# Reshaping a minibinder against a RelE/ParE family toxin

The starting design, a 70-residue minibinder, lays its first helix across a mostly helical face of a type II toxin-antitoxin system RelE/ParE family toxin.

Target sequence: MASKLHFTDLAIADLQRRWEYLDEVAGPEIADSDHFKIVDFCQTLLSTAESRSVRQDIAAGCRLAFYDKRIVVAYRVIRGHVEVVAVYSSRQDYESRLQAPARWSND

Starting design: MSEGQFFFLKINAHIAMREAKKEGKRTISRETAEEVYEYLKDKLGVEVSRETFFKLFDKLLEENGFELVD

Predicted starting complex, target first:
Amino acid sequence: MASKLHFTDLAIADLQRRWEYLDEVAGPEIADSDHFKIVDFCQTLLSTAESRSVRQDIAAGCRLAFYDKRIVVAYRVIRGHVEVVAVYSSRQDYESRLQAPARWSND
Amino acid sequence: MSEGQFFFLKINAHIAMREAKKEGKRTISRETAEEVYEYLKDKLGVEVSRETFFKLFDKLLEENGFELVD
């Protein structure tokens, strides 16, 4: 089982852009609530991370988790850690975006 | 702590300040700050020393008219 959750800088940038958008259109209370729900969902990946299929067609080791039919969390399992590499709306072309090599580079 | 991870620190500091403000307070206890530190470290994987966290957290509070108290 995975023991730690880590977010890449690009994944945090995704979360920050979403927070800023929601703050602008709906205010900070709604933006905060959305943020915590996504982070809590990512925390659940620690116990379920390897039950999802690897999407090698997207990128080596890529796994996708869907939150509330509206959020796609892309992650990988490295040395018993879950590493979140991207957070997208399910309406975005997330499969194409995830093929960018920078998302999967080691930092 | 990366620049990205600093976002997690900032958002959680502002959440703590907003909650205190709802209670009519402009102070945050060191116990609350410790809980934020542990949350960042244990749940979000933020890589920051306790000393650096408290410096940054205290600075954010001061910038917003808040005070860290015992």

Residues belong to the binder unless marked as the target's. On helix 1, Phe7 rests against target Ile12, Gln16 and Trp19, and Phe8 against target Phe7, Ile12, Leu15 and His35. Ile11 meets target Trp19 and His35, and Ile15 meets target Asp32 and Phe36. At either end, loop residue Ser2 hydrogen-bonds to target Asp9 and Arg18 forms a salt bridge with target Asp32. From helix 2, Tyr39, Lys43 and Leu44 reach target Phe36, Gln43 and Val39, respectively.

All structures and binding outcomes here are computed predictions, not measurements.

## 1. I11Y

Problem: What does I11Y do in helix 1?

Solution: Predicted affinity is much lower. Tyrosine keeps isoleucine's partners, adds target Phe36 and hydrogen-bonds to target Asp32, but Ser2, Phe7 and Phe8 each lose a contact. The larger ring may displace the helix.

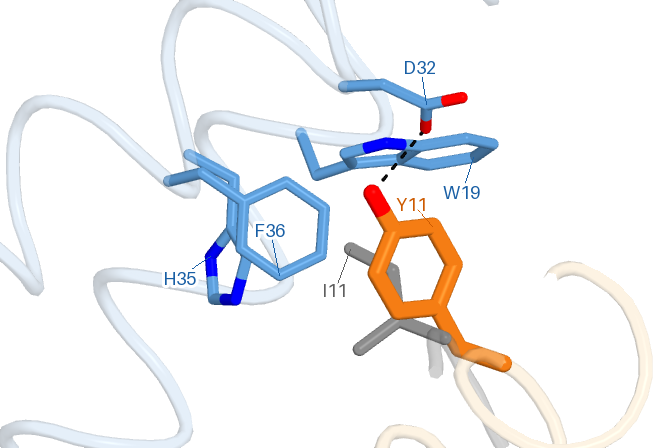
I11Y, with the old side chain gray, the new orange, and target Trp19, Asp32, His35 and Phe36 blue. In every panel, a dashed line is a polar contact in that particular model; the text follows the consensus of the predictions, so the two can differ.

## 2. I15S

Problem: How does I15S, one turn along, fare?

Solution: It is predicted to bind more tightly and becomes the running best. Serine leaves target Asp32 but keeps target Phe36, which Asn12 now also meets, while Arg18 reaches target Pro28. Removing hydrophobic bulk beside a charged aspartate may be the benefit.

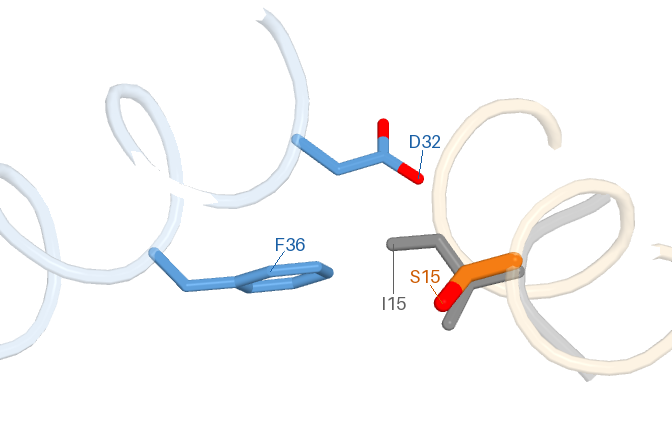
I15S beside target Asp32 and Phe36.

## 3. Q5R

Problem: What follows from Q5R, early in helix 1?

Solution: The modelled interaction gets weaker. Glutamine only grazes the target; arginine hydrogen-bonds to target His6, but Ser2 loses its bond to target Asp9, apparently a poor trade.

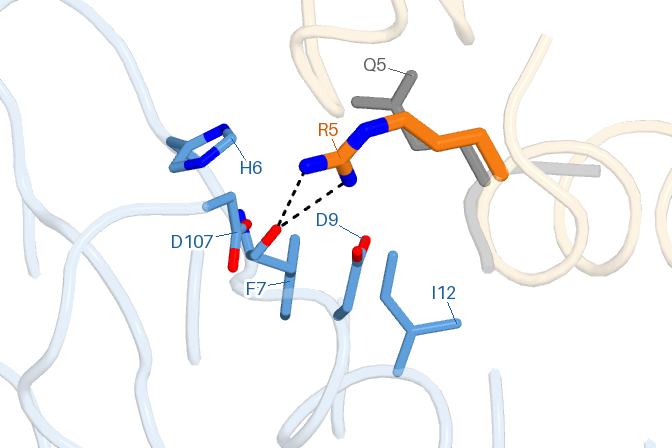
Q5R with target His6, Phe7, Asp9 and Ile12.

## 4. T52E

Problem: Does T52E in helix 3 matter?

Solution: Predicted affinity is about the same, and the replacement is not kept. Neither side chain touches the target consistently.

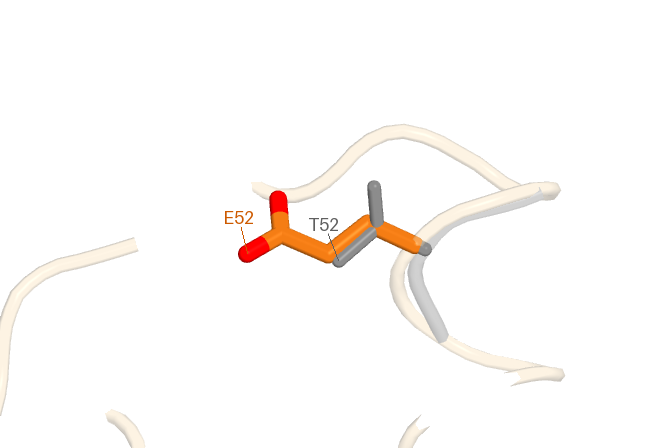
T52E, with no target residue near enough to draw.

## 5. S2N+F8I

Problem: How does S2N+F8I compare with the running best?

Solution: It is expected to be a much weaker binder. Asn2 preserves the bond to target Asp9, but Ile8 only skims the patch that phenylalanine fills, and Phe7 loses target Ile12 and Leu15. Lost packing is a plausible cause, though neither replacement is tested alone.

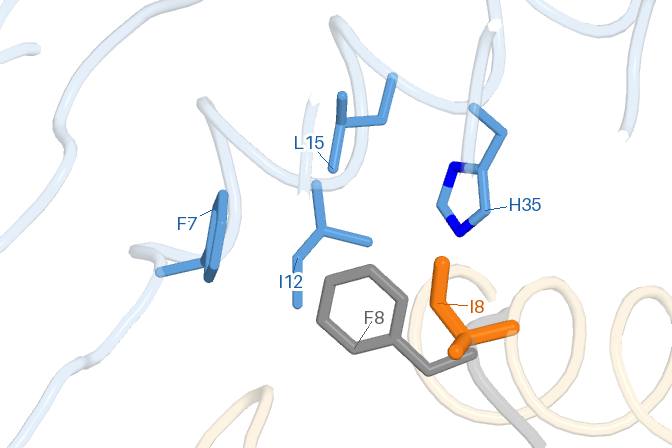
F8I with target Phe7, Ile12, Leu15 and His35.

## 6. F8P+K43M

Problem: What happens with F8P+K43M, spanning two helices?

Solution: The modelled interaction gets far weaker. Of phenylalanine's partners, Pro8 retains only target Ile12, and proline may also distort the helix. Met43 stays against target Gln43, adding a backbone hydrogen bond.

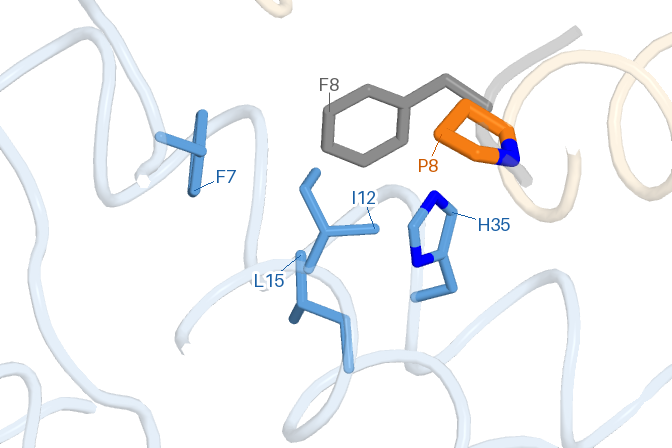
F8P among target Phe7, Ile12, Leu15 and His35.

## 7. S2K+Q5Y

Problem: Where does S2K+Q5Y lead?

Solution: Predicted binding is essentially unchanged, so the running best stays. Lys2 turns the hydrogen bond with target Asp9 into a salt bridge, and Tyr5 settles against target Ile12. These contacts do not explain the absence of a gain.

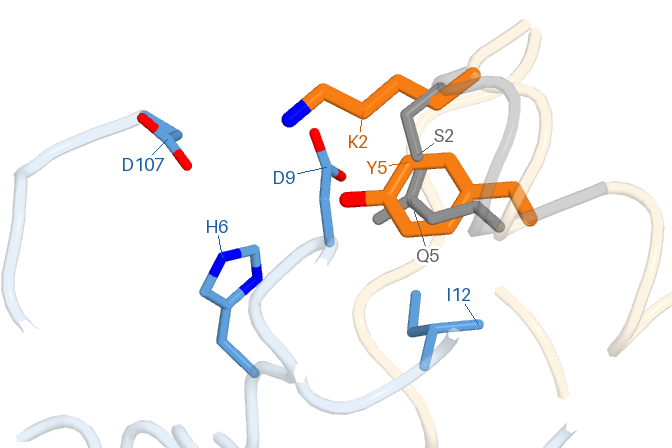
S2K+Q5Y near target His6, Asp9 and Ile12.

## 8. F7I+R18L

Problem: What does F7I+R18L do along helix 1?

Solution: The variant is predicted to bind much more weakly. Position 7 loses target Leu15, Trp19 and His35, while uncharged Leu18 touches target Pro28 and Glu29 but cannot sustain the salt bridge to target Asp32. Either loss could matter.

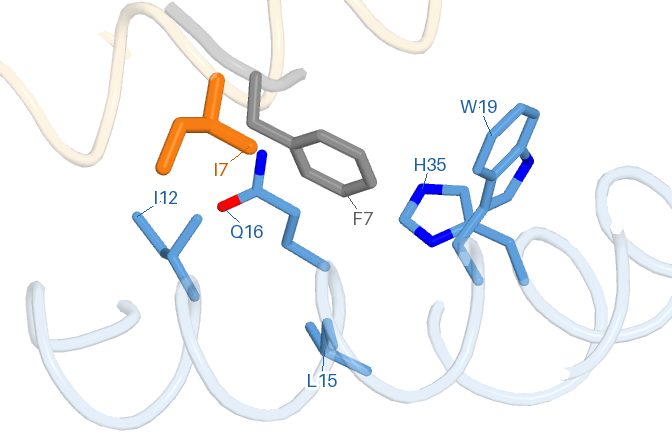
F7I with target Ile12, Leu15, Gln16, Trp19 and His35.

## 9. K43N

Problem: How does K43N in helix 2 fare?

Solution: The modelled interaction holds about steady, and Lys43 stays. Asparagine merely brushes target Leu5 and Gln43, suggesting that lysine's packing against the latter contributes little.

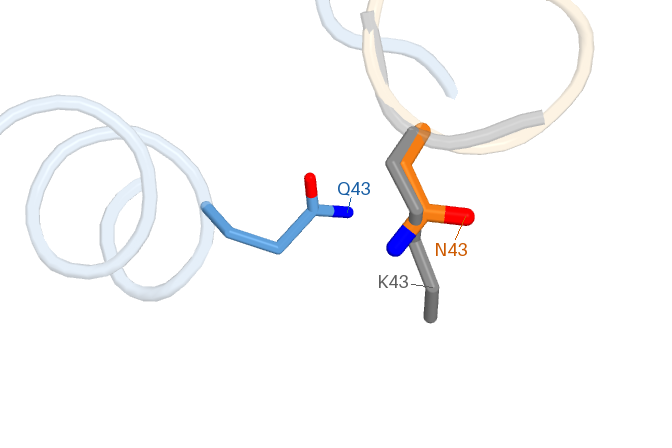
K43N beside target Gln43.

## 10. G4P+L44S

Problem: What is the effect of G4P+L44S?

Solution: It is expected to hurt. Pro4, early in helix 1, makes firmer contact with target Asp9 and Ile12, while Ser44 loses leucine's faint contact with target Leu5. Tyr39 and Lys43 gain interactions, so the contacts leave the decline unexplained.

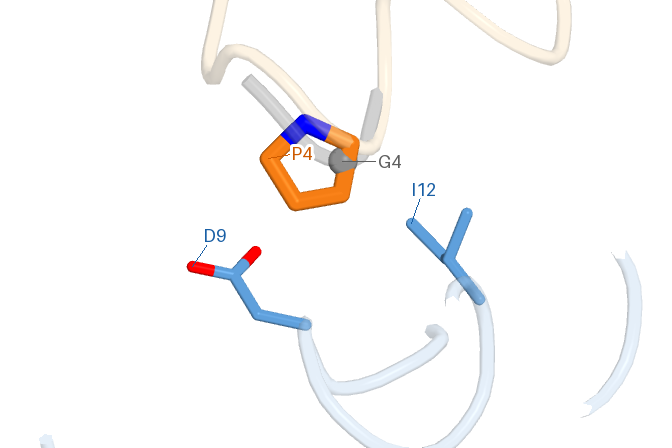
G4P beside target Asp9 and Ile12.

## 11. I11T+K43N

Problem: What comes of I11T+K43N?

Solution: Predicted affinity is lower. Thr11 hydrogen-bonds to target His35 but loses target Trp19, and Asn43 trades packing for a backbone hydrogen bond with target Gln43. Since K43N alone is neutral, the smaller, polar residue at position 11 is probably responsible.

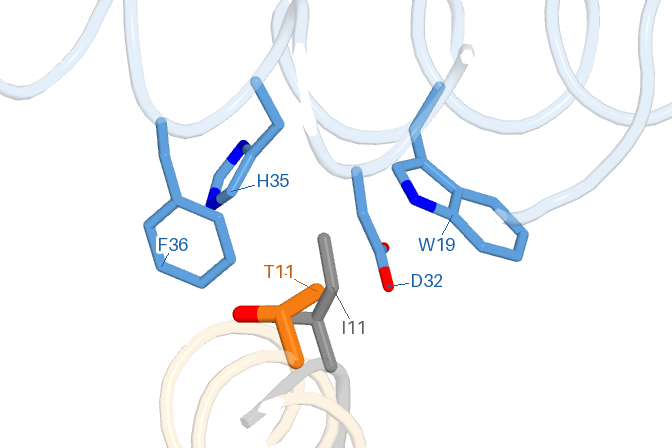
I11T with target Trp19, Asp32, His35 and Phe36.

## 12. Q5R+F8I

Problem: How does Q5R+F8I perform?

Solution: It is predicted to bind far more weakly. Ile8 holds only target Ile12, Arg5 makes just glancing contacts, and Ser2 and Phe7 lose partners. Q5R alone costs less, suggesting that removing the Phe8 ring adds to the damage.

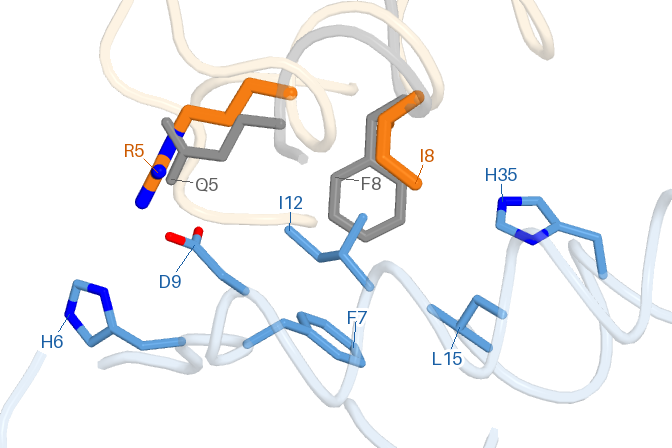
Q5R+F8I with target His6, Phe7, Asp9, Ile12, Leu15 and His35.

## 13. F7M

Problem: What does F7M change?

Solution: The modelled interaction gets weaker. Phenylalanine spans target Ile12, Leu15, Gln16, Trp19 and His35, whereas methionine keeps only target Gln16. A flexible hydrophobic chain seems unable to replace the broad ring.

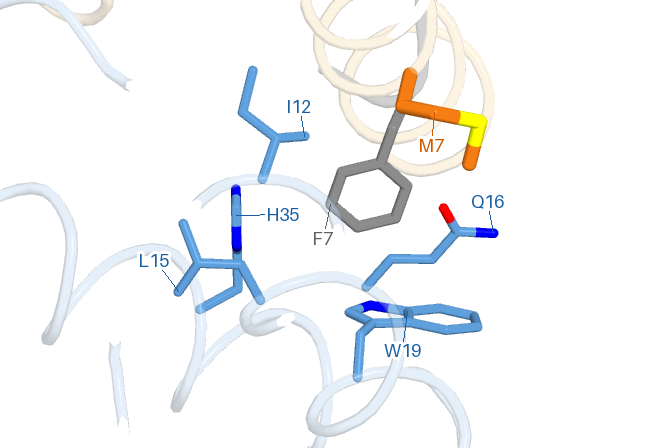
F7M among target Ile12, Leu15, Gln16, Trp19 and His35.

## 14. Q5W+F7H

Problem: How do the two rings of Q5W+F7H fare?

Solution: Predicted affinity is far lower. Trp5 only grazes target Ile12, and His7 loses target Leu15, Trp19 and His35. Histidine may be too small and polar here, though its effect is not isolated.

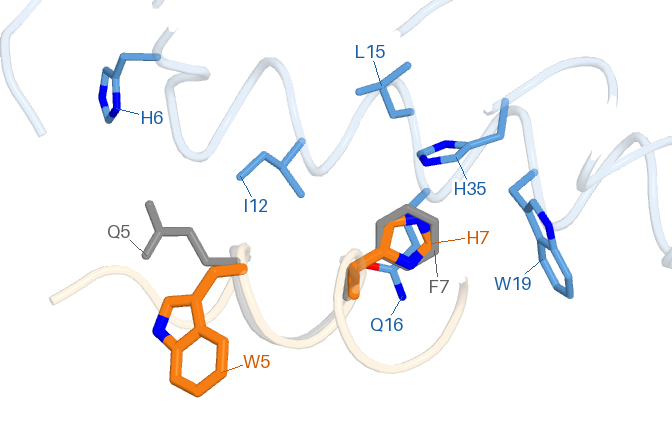
Q5W+F7H with target His6, Ile12, Leu15, Gln16, Trp19 and His35.

## 15. S2R+L44A

Problem: What results from S2R+L44A?

Solution: It is expected to be a stronger binder and becomes the running best, retaining I15S. Where serine offers a hydrogen bond, Arg2 lies against target Asp9, forms a salt bridge with it and bonds to the backbone of target Phe7. Ala44, like leucine, scarcely meets the target. Ile11 and Tyr39 gain target Phe36, and Lys43 pairs with target Asp40. Arginine's reach, alanine's smaller size or both could contribute.

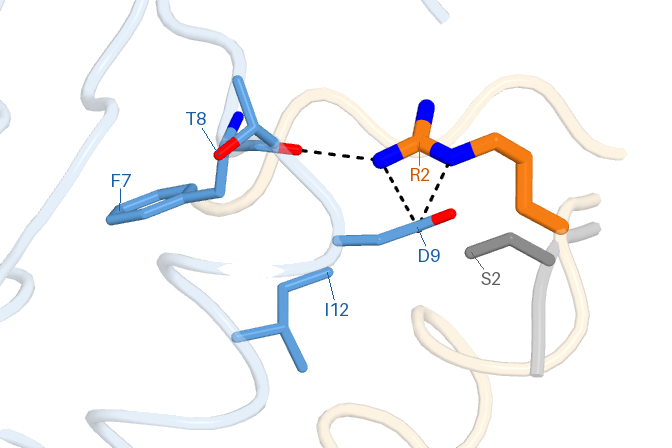
S2R with target Phe7, Thr8, Asp9 and Ile12.

## 16. R18Y

Problem: How does R18Y affect the new running best?

Solution: It is expected to hurt greatly. Tyrosine meets target Glu29 but gives up target Pro28 and the salt bridge to target Asp32. Although His14 now hydrogen-bonds to that aspartate, this apparently cannot replace the charge pair.

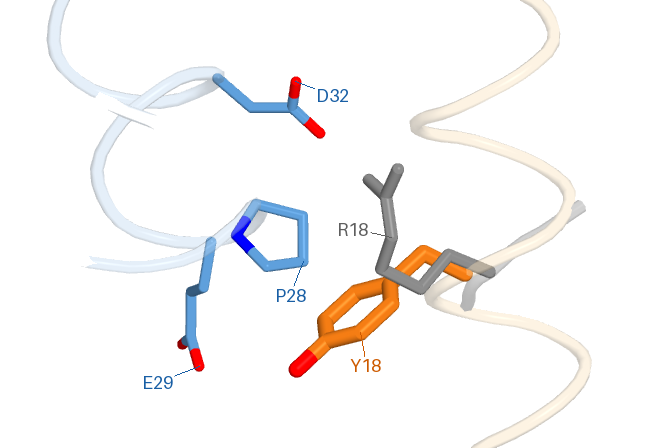
R18Y near target Pro28, Glu29 and Asp32.

## 17. R2I+Y39A

Problem: What happens with R2I+Y39A?

Solution: The modelled interaction gets much weaker. Nonpolar Ile2 loses the salt bridge to target Asp9 and the backbone bond to target Phe7, while Ala39 falls short of target Phe36. Their effects cannot be separated.

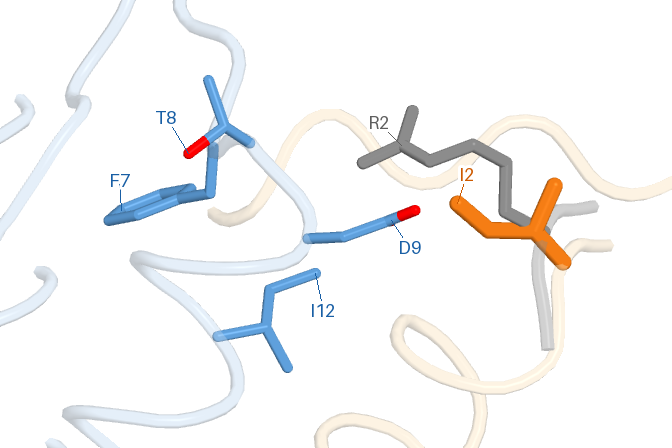
R2I with target Phe7, Thr8, Asp9 and Ile12.

## 18. R2K+N12E

Problem: How does R2K+N12E compare?

Solution: It is predicted to bind more weakly. Lys2 keeps the charge but loses arginine's contacts, only brushing target Asp107. Glu12 stays against target Phe36, which Tyr39 loses. Either the lost contacts or the added negative charge near an acidic surface could be responsible.

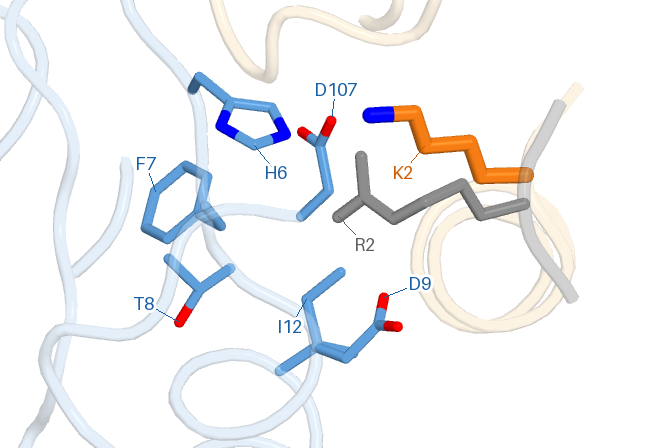
R2K with target His6, Phe7, Thr8, Asp9, Ile12 and Asp107.

## 19. F7R+R18L

Problem: What does F7R+R18L do?

Solution: It is expected to be a far weaker binder, though its placement on the target is too uncertain to assign contacts. Removing both the Phe7 ring and the Arg18 charge is a plausible cause.

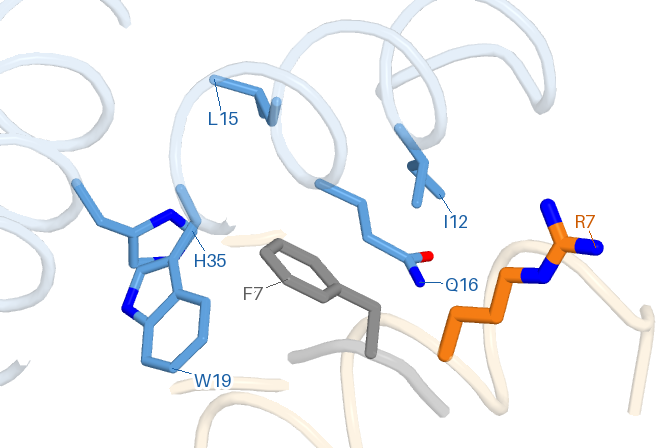
F7R with target Ile12, Leu15, Gln16, Trp19 and His35.

## What this target wants from a binder

The best design overall is S2R+I15S+L44A. It has a confidently modelled interface and is predicted to bind much more tightly than the start.

Final design: MREGQFFFLKINAHSAMREAKKEGKRTISRETAEEVYEYLKDKAGVEVSRETFFKLFDKLLEENGFELVD

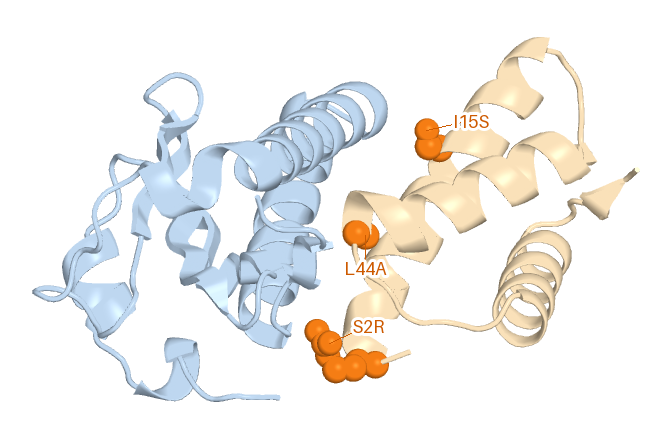
The final complex, with the target pale blue, the binder pale orange and side chains that differ from the start as orange spheres.

The predictions favor a hydrophobic core on helix 1: phenylalanines at positions 7 and 8 covering the patch around target Ile12, Leu15 and His35, and a medium-sized Ile11 against target Trp19. Small, polar Ser15 is preferred to isoleucine, and joins Asn12 and Tyr39 around target Phe36.

Around that core, they favor positive side chains facing the target's acids, especially Arg2 at target Asp9 and Arg18 at target Asp32. In the final model, Lys22 and Lys43 also pair with target Glu29 and Asp40. Position 44 can be as small as alanine, and positions 43 and 52 tolerate the single replacements tried.

The predictions argue against replacing either core phenylalanine, putting a bulky or polar residue at position 11, or removing the charge at position 18. They also discourage adding a hydrogen bond at the expense of existing contacts.